The target is a KTSC domain-containing protein from Gammaproteobacteria, with this sequence: MKKILLSLSLLLCSFYAASEMQYVSKVVPKNLHVYNLSGDTFVDLQASGCSNYRYYLSPTHPKYDAIFSLFLSAQLARKTVSIRFDGCNAQTQGKIVGVFLD

The starting binder is a 68-residue minibinder: SSSYVETLVRIAKAQLRALANSDDEDDKEAAKKIKALYESAYEEYKDSEDEEDREHAKVLLKLIKKLN

In silico complex, binder last:
Amino acid sequence: MKKILLSLSLLLCSFYAASEMQYVSKVVPKNLHVYNLSGDTFVDLQASGCSNYRYYLSPTHPKYDAIFSLFLSAQLARKTVSIRFDGCNAQTQGKIVGVFLD
Amino acid sequence: SSSYVETLVRIAKAQLRALANSDDEDDKEAAKKIKALYESAYEEYKDSEDEEDREHAKVLLKLIKKLN
Repeated sequence: MKKILLSLSLLLCSFYAASEMQYVSKVVPKNLHVYNLSGDTFVDLQASGCSNYRYYLSPTHPKYDAIFSLFLSAQLARKTVSIRFDGCNAQTQGKIVGVFLD
Repeated sequence: SSSYVETLVRIAKAQLRALANSDDEDDKEAAKKIKALYESAYEEYKDSEDEEDREHAKVLLKLIKKLN
């Protein structure tokens, strides 16, 4: 049971099972925008997390309107937020799940 | 640019007004918190030594003023 394929399989299961929500803390959101007709939405969060500082908010997120409003108000007020994100996409952008005003 | 900022302000006013006028008490509470956020930010920037900050405070004042 020491084949590299079995070890890789166990490692992948561990990554998948440990793929929990991540956080970016205390960042002022900038450049909130809706990119295209599909409603793909982005915001710049200058903090550690994914390697791309541009984070993605899906227009199909069940709480899209609330999350967009919180980002908009924080950006206009120049106040920090913290976010929860679920992994990094192919463009190394974090997939936003939630936002909290600090 | 000013067009982008004006658009964001218009959206922010509409969203905040919708929350304030909602039948849902959680929405009304959110509106109060967002207004307080704008007021706090206004107080922070209105007397800044940085002219850009003072100009931004004028934008925040427009948000606060229209919610009366």

Every structure and binding effect described here is a computational prediction, with nothing measured.

The site centers on a target helix running from Y64 to A77, flanked by K63, R78 and K79, with the N31 to V34 loop and strand residue L101 nearby. At the start, the binder's first helix lays L8, I11 and A12 against target L72. Its second rests I34, L37 and Y38 on target S73, and its third meets target L76 and R78.

What happens when the starting binder receives T7Q+L60A? The predicted effect is negative. Binder T7, on the first helix, has no steady contact with the target, and L60, on the third, only grazes target L76 and A77. The variant cannot be placed reliably on the target, and such marginal contacts do not explain why. The starting design remains the running best.

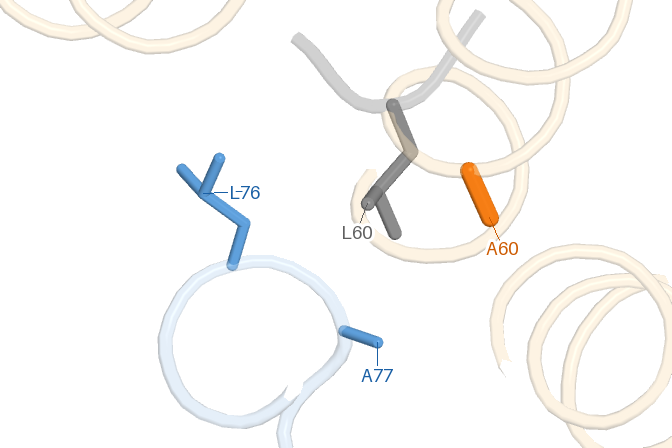
L60A beside target L76 and A77, with the old side chain gray, the new one orange and target residues blue. Dashes in these pictures mark polar contacts in a single prediction; a bond that most other predictions lack is treated as absent in the text.

How does Q15L+H56K compare with the start? Predicted affinity decreases. Binder Q15 hydrogen-bonds to target S69, while H56 hydrogen-bonds to the target's L76 backbone and to R78. The variant has no dependable binding arrangement. Leucine's side chain cannot hydrogen-bond, and lysine would bring a positive charge near R78, so either replacement could be responsible.

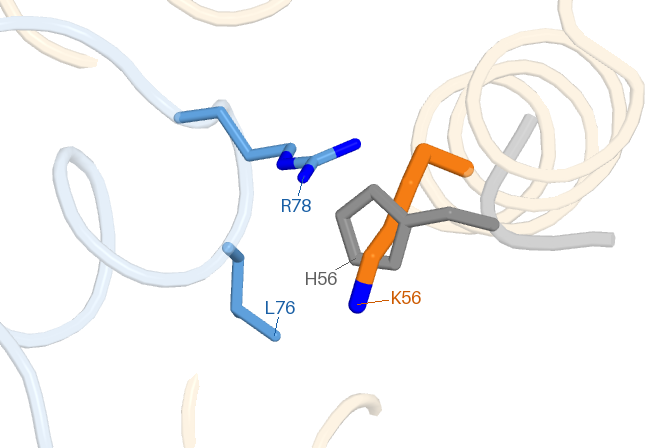
H56K with target L76 and R78.

What does A30V+I34A+L60A do to the start? The binder is far more likely to bind, by the model. On the second helix, A30 has no steady contact, but V30 packs against target A66 and L70. Position 34 trades isoleucine on target S73 for alanine on S69, and A60 just brushes L76.

The first helix changes its contacts too. Binder L8 gains target F68, and Q15 and L19 settle against D65, while Y4 loses its hydrogen bond to target L32, and I11 and A12 stop packing on L72. Adding bulk at 30 while removing it at 34 may let the binder reseat along the target helix, though no replacement is isolated. All three carry forward into the new running best.

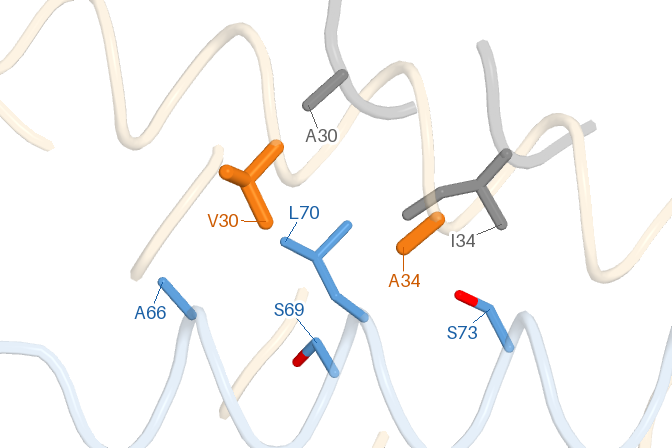
I34A and A30V with target A66, S69, L70 and S73.

Where does Y45R+A60V take this design? Predicted affinity decreases sharply. Binder Y45, on the second helix, lies against target A77 and R78, and A60 sits at the edge of L76. No trustworthy complex emerges. Arginine would replace an aromatic surface with a positive charge beside the target's own arginine, a plausible cost, but valine's added bulk may also matter.

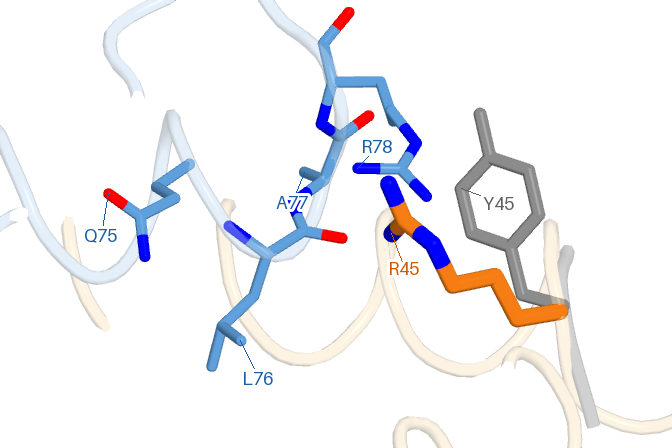
Y45R, laid onto the earlier design's pose, with target Q75, L76, A77 and R78.

How does the running best respond to Q15N+D53E+V59I? The predicted effect is strongly negative. Binder Q15 now hydrogen-bonds to target D65 and packs against D65 and F68. On the third helix, D53 forms a salt bridge with target R78 and V59 touches L76. The variant's placement is uncertain. Each replacement keeps the chemistry but changes the length by one carbon, so reach may matter at one or more of these positions.

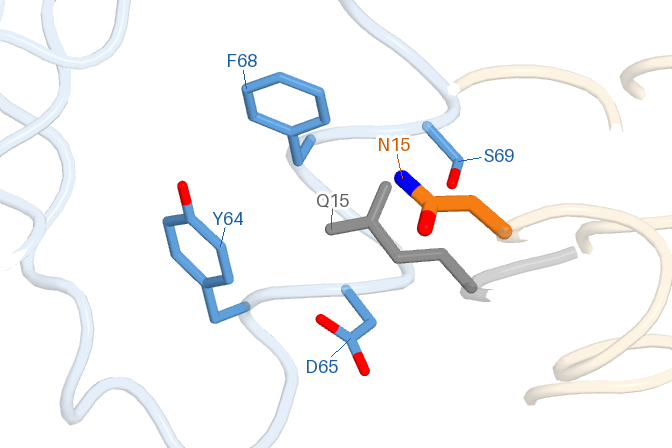
Q15N with target Y64, D65, F68 and S69.

What comes of A12V+D24E+Y38S? By the model, the binder is much less likely to bind. Binder A12 skims target L72, the loop residue D24 pairs with K63, and Y38 spreads over L72, S73 and L76. The variant finds no reliable fit. Serine could not cover the surface that tyrosine does, and valine might crowd position 12, but these effects cannot be separated.

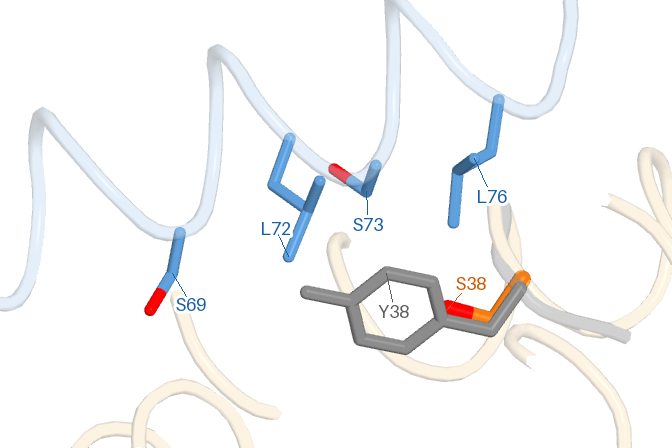
Y38S, laid onto the earlier design's pose, with target S69, L72, S73 and L76.

And L19Y+Y45R? Predicted affinity decreases steeply, and the complex is left unresolved. Binder L19, on the first helix, rests against target D65 and A66, where a tyrosine ring may be too large. Y45R again removes the ring beside target A77 and R78. Its presence in two large losses makes it a suspect, although it has had a partner each time.

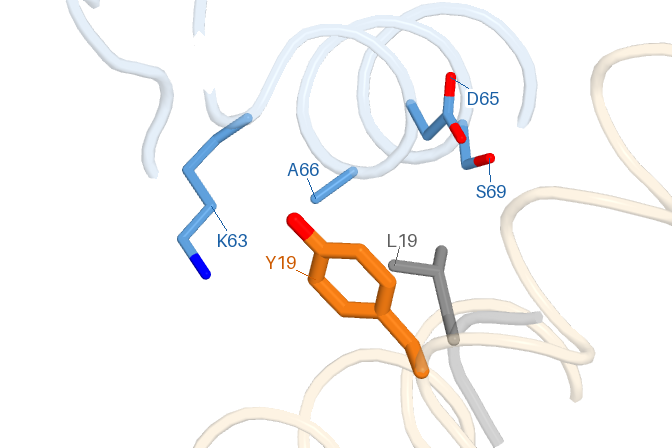
L19Y with target K63, D65, A66 and S69.

What is the effect of A12G+V59I? The predicted effect is positive. Binder G12 grazes target L72 as alanine did, and I59 packs against L76 as valine did. The differences appear elsewhere: binder Y4 regains its hydrogen bond to the target's L32 backbone and leans on H33, I11 reaches F68, and A34 leaves S69.

Glycine usually destabilizes a helix, but here it may make room for the first helix to settle, while isoleucine offers more nonpolar surface. Both replacements are kept, and this becomes the running best. V59I also belonged to a losing combination, so it cannot be judged by that round alone.

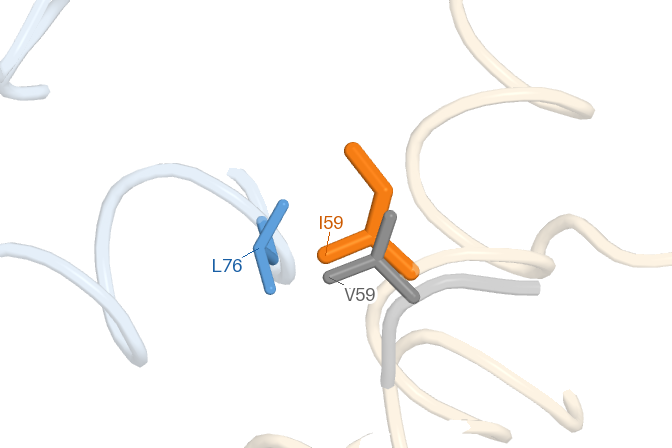
V59I with target L76.

How does that design fare with G12E+D24P+L37I? The predicted effect is heavily negative, with no credible arrangement on the target. Glutamate puts a large charged group at binder position 12, near the nonpolar target L72. Proline cannot keep D24's salt bridge to target K63. Isoleucine branches closer to the backbone than binder L37, which may spoil its fit against target S73, A77 and L101.

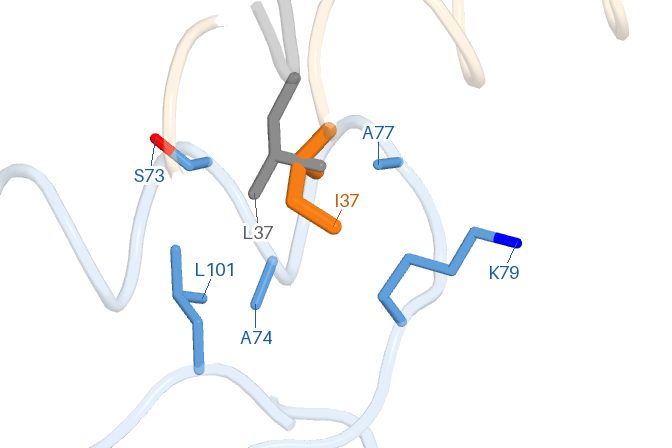
L37I with target S73, A74, A77, K79 and L101.

What would Q15K+V30W+H56Y bring? Predicted affinity decreases. Binder Q15 hydrogen-bonds to target D65 and S69 and packs on F68, whereas K15 forms a salt bridge with D65 and lies against Y64. W30 touches target A66 and L70, as valine did. Y56 packs against target Q75, L76 and R78 but lacks histidine's bond to the L76 backbone. Binder L8 also loses target F68. The new salt bridge and larger rings apparently do not repay the lost hydrogen bonds and packing.

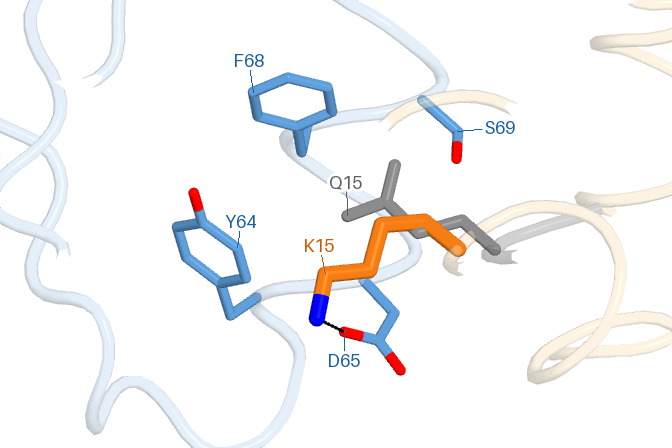
Q15K with target Y64, D65, F68 and S69.

What about Q15M+Y38F+D53N? The binder is less likely to bind, according to the model. Binder M15 packs against target Y64, D65 and F68 without glutamine's hydrogen bonds. F38 keeps tyrosine's contacts with target L72, S73 and L76, and N53 holds R78 by a hydrogen bond in place of a salt bridge. Since the packing largely survives, weaker polar pairing is a reasonable explanation.

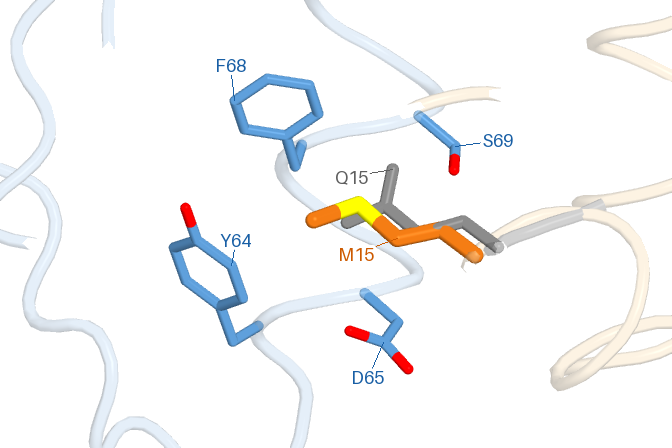
Q15M with target Y64, D65, F68 and S69.

Where does Y38W+H56F+I59V land? Predicted affinity decreases greatly, and the binder has no settled position. All three original binder residues touch target L76. Tryptophan enlarges the ring at 38, phenylalanine cannot make H56's bond to the target backbone, and valine trims position 59. Together they may disrupt the close fit around that leucine.

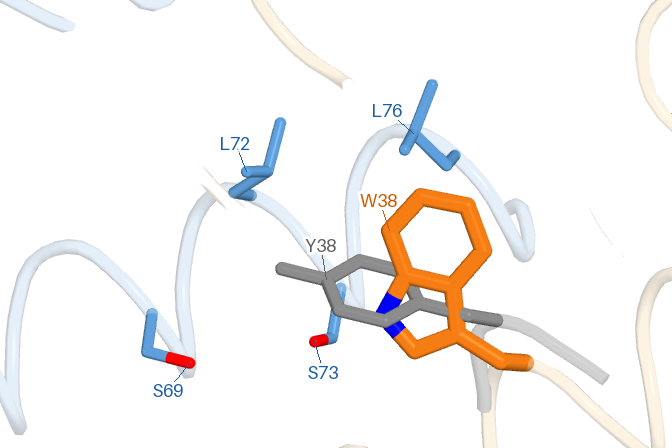
Y38W with target S69, L72, S73 and L76.

What follows from Y4E+A60V? The predicted effect is negative. Binder Y4 engages target L32 and H33, while E4 makes no lasting contact. V60 packs against target L76 more fully than alanine, but binder I59 loses L76, Y45 loses A77 and L63 loses L72. Valine may gain its contact by pushing its neighbors away, though the missing tyrosine could also account for the decline.

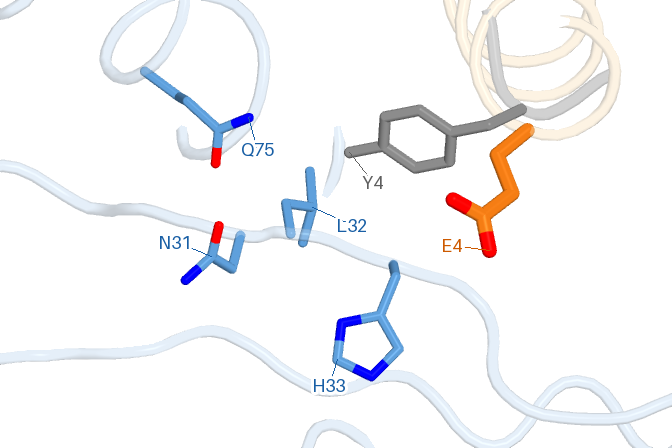
Y4E with target N31, L32, H33 and Q75.

How is Q15E+L37V+Y38Q received? The model makes this binder far less likely to bind and cannot place it with confidence. Glutamate at binder position 15 would face the like charge of target D65. Valine shortens the side chain that reaches target S73, A77 and L101, and glutamine removes the ring over L72 and L76. Both repulsion and lost packing are plausible.

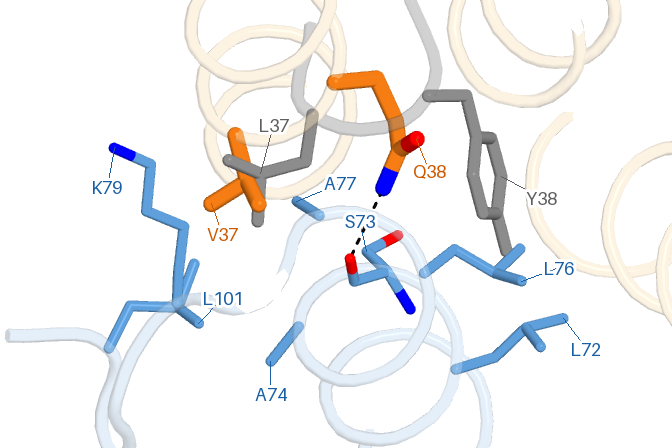
L37V and Y38Q with target L72, S73, A74, L76, A77, K79 and L101.

What does I11W+Q15K+A41D yield? Predicted affinity decreases. Binder W11 keeps isoleucine's contact with target F68 and extends to V34, G39 and Y64. K15 again exchanges hydrogen bonds for a salt bridge with target D65. D41 sits against target L76 and A77 as alanine did, placing a charge on a nonpolar patch, which is usually costly. Elsewhere, binder L8 moves from target F68 to L32, L37 gains K79 and Y45 loses R78. Tryptophan's wider reach is not enough in this combination.

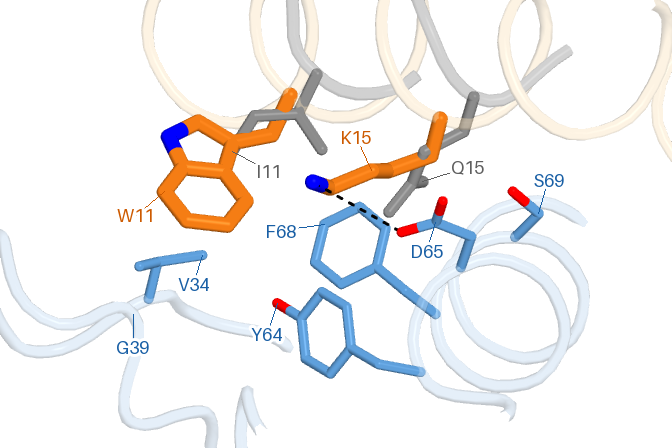
Q15K and I11W with target V34, G39, Y64, D65, F68 and S69.

How does R54K+H56S compare? Predicted affinity is essentially unchanged. Binder position 54, on the third helix, has no steady target contact with either side chain. S56 still touches target L76 and hydrogen-bonds to R78 instead of the L76 backbone. Binder L37 gains target K79 while L8 loses F68. One hydrogen bond may stand in for the other, which suggests that histidine is not essential. The running best stays as it is.

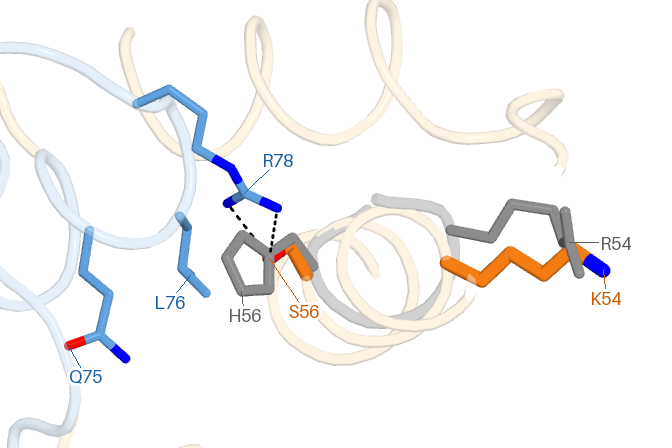
H56S and R54K with target Q75, L76 and R78.

The best design overall carries A12G+A30V+I34A+V59I+L60A. It has a confidently modelled interface and is predicted to bind far better than the start.

Its sequence is: SSSYVETLVRIGKAQLRALANSDDEDDKEVAKKAKALYESAYEEYKDSEDEEDREHAKIALKLIKKLN

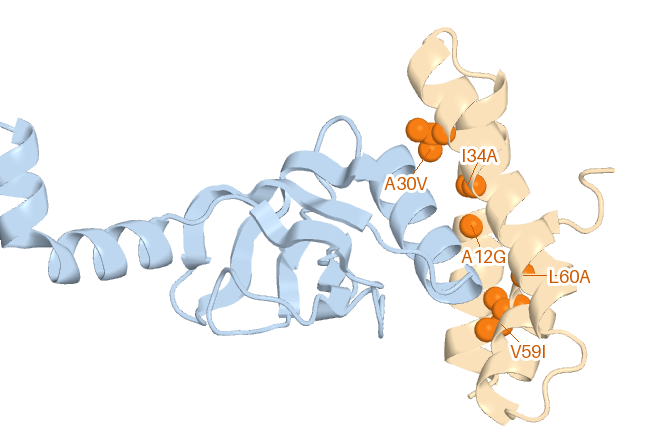
The whole final complex, with the target pale blue, the binder pale orange and the side chains that differ from the start as orange spheres.

The predictions favor a binder that covers the target helix with closely fitted nonpolar side chains. Binder L8 and I11 meet target F68, L19 and V30 meet A66, and L37 spans S73, A77 and L101. The ring of Y38, with A41, I59 and L63, covers the patch formed by target L72 and L76. Small residues at binder positions 12, 34 and 60 appear to leave room for this fit.

Around that core, the predictions favor specific polar partners: binder Q15 for target D65 and S69, acidic D24 and D27 for K63, D53 for R78, and histidine or serine as a hydrogen-bonding residue at 56. Binder tyrosines 4 and 45 hold the edges, at target L32 and H33 and at A77 and R78.

Because replacements always came in groups, the cautions are inferences. The predictions disfavor added bulk at binder positions 12 and 60, replacing Q15, L37 or Y38, putting charge against the target's nonpolar patches, and setting like charges beside target D65 or R78.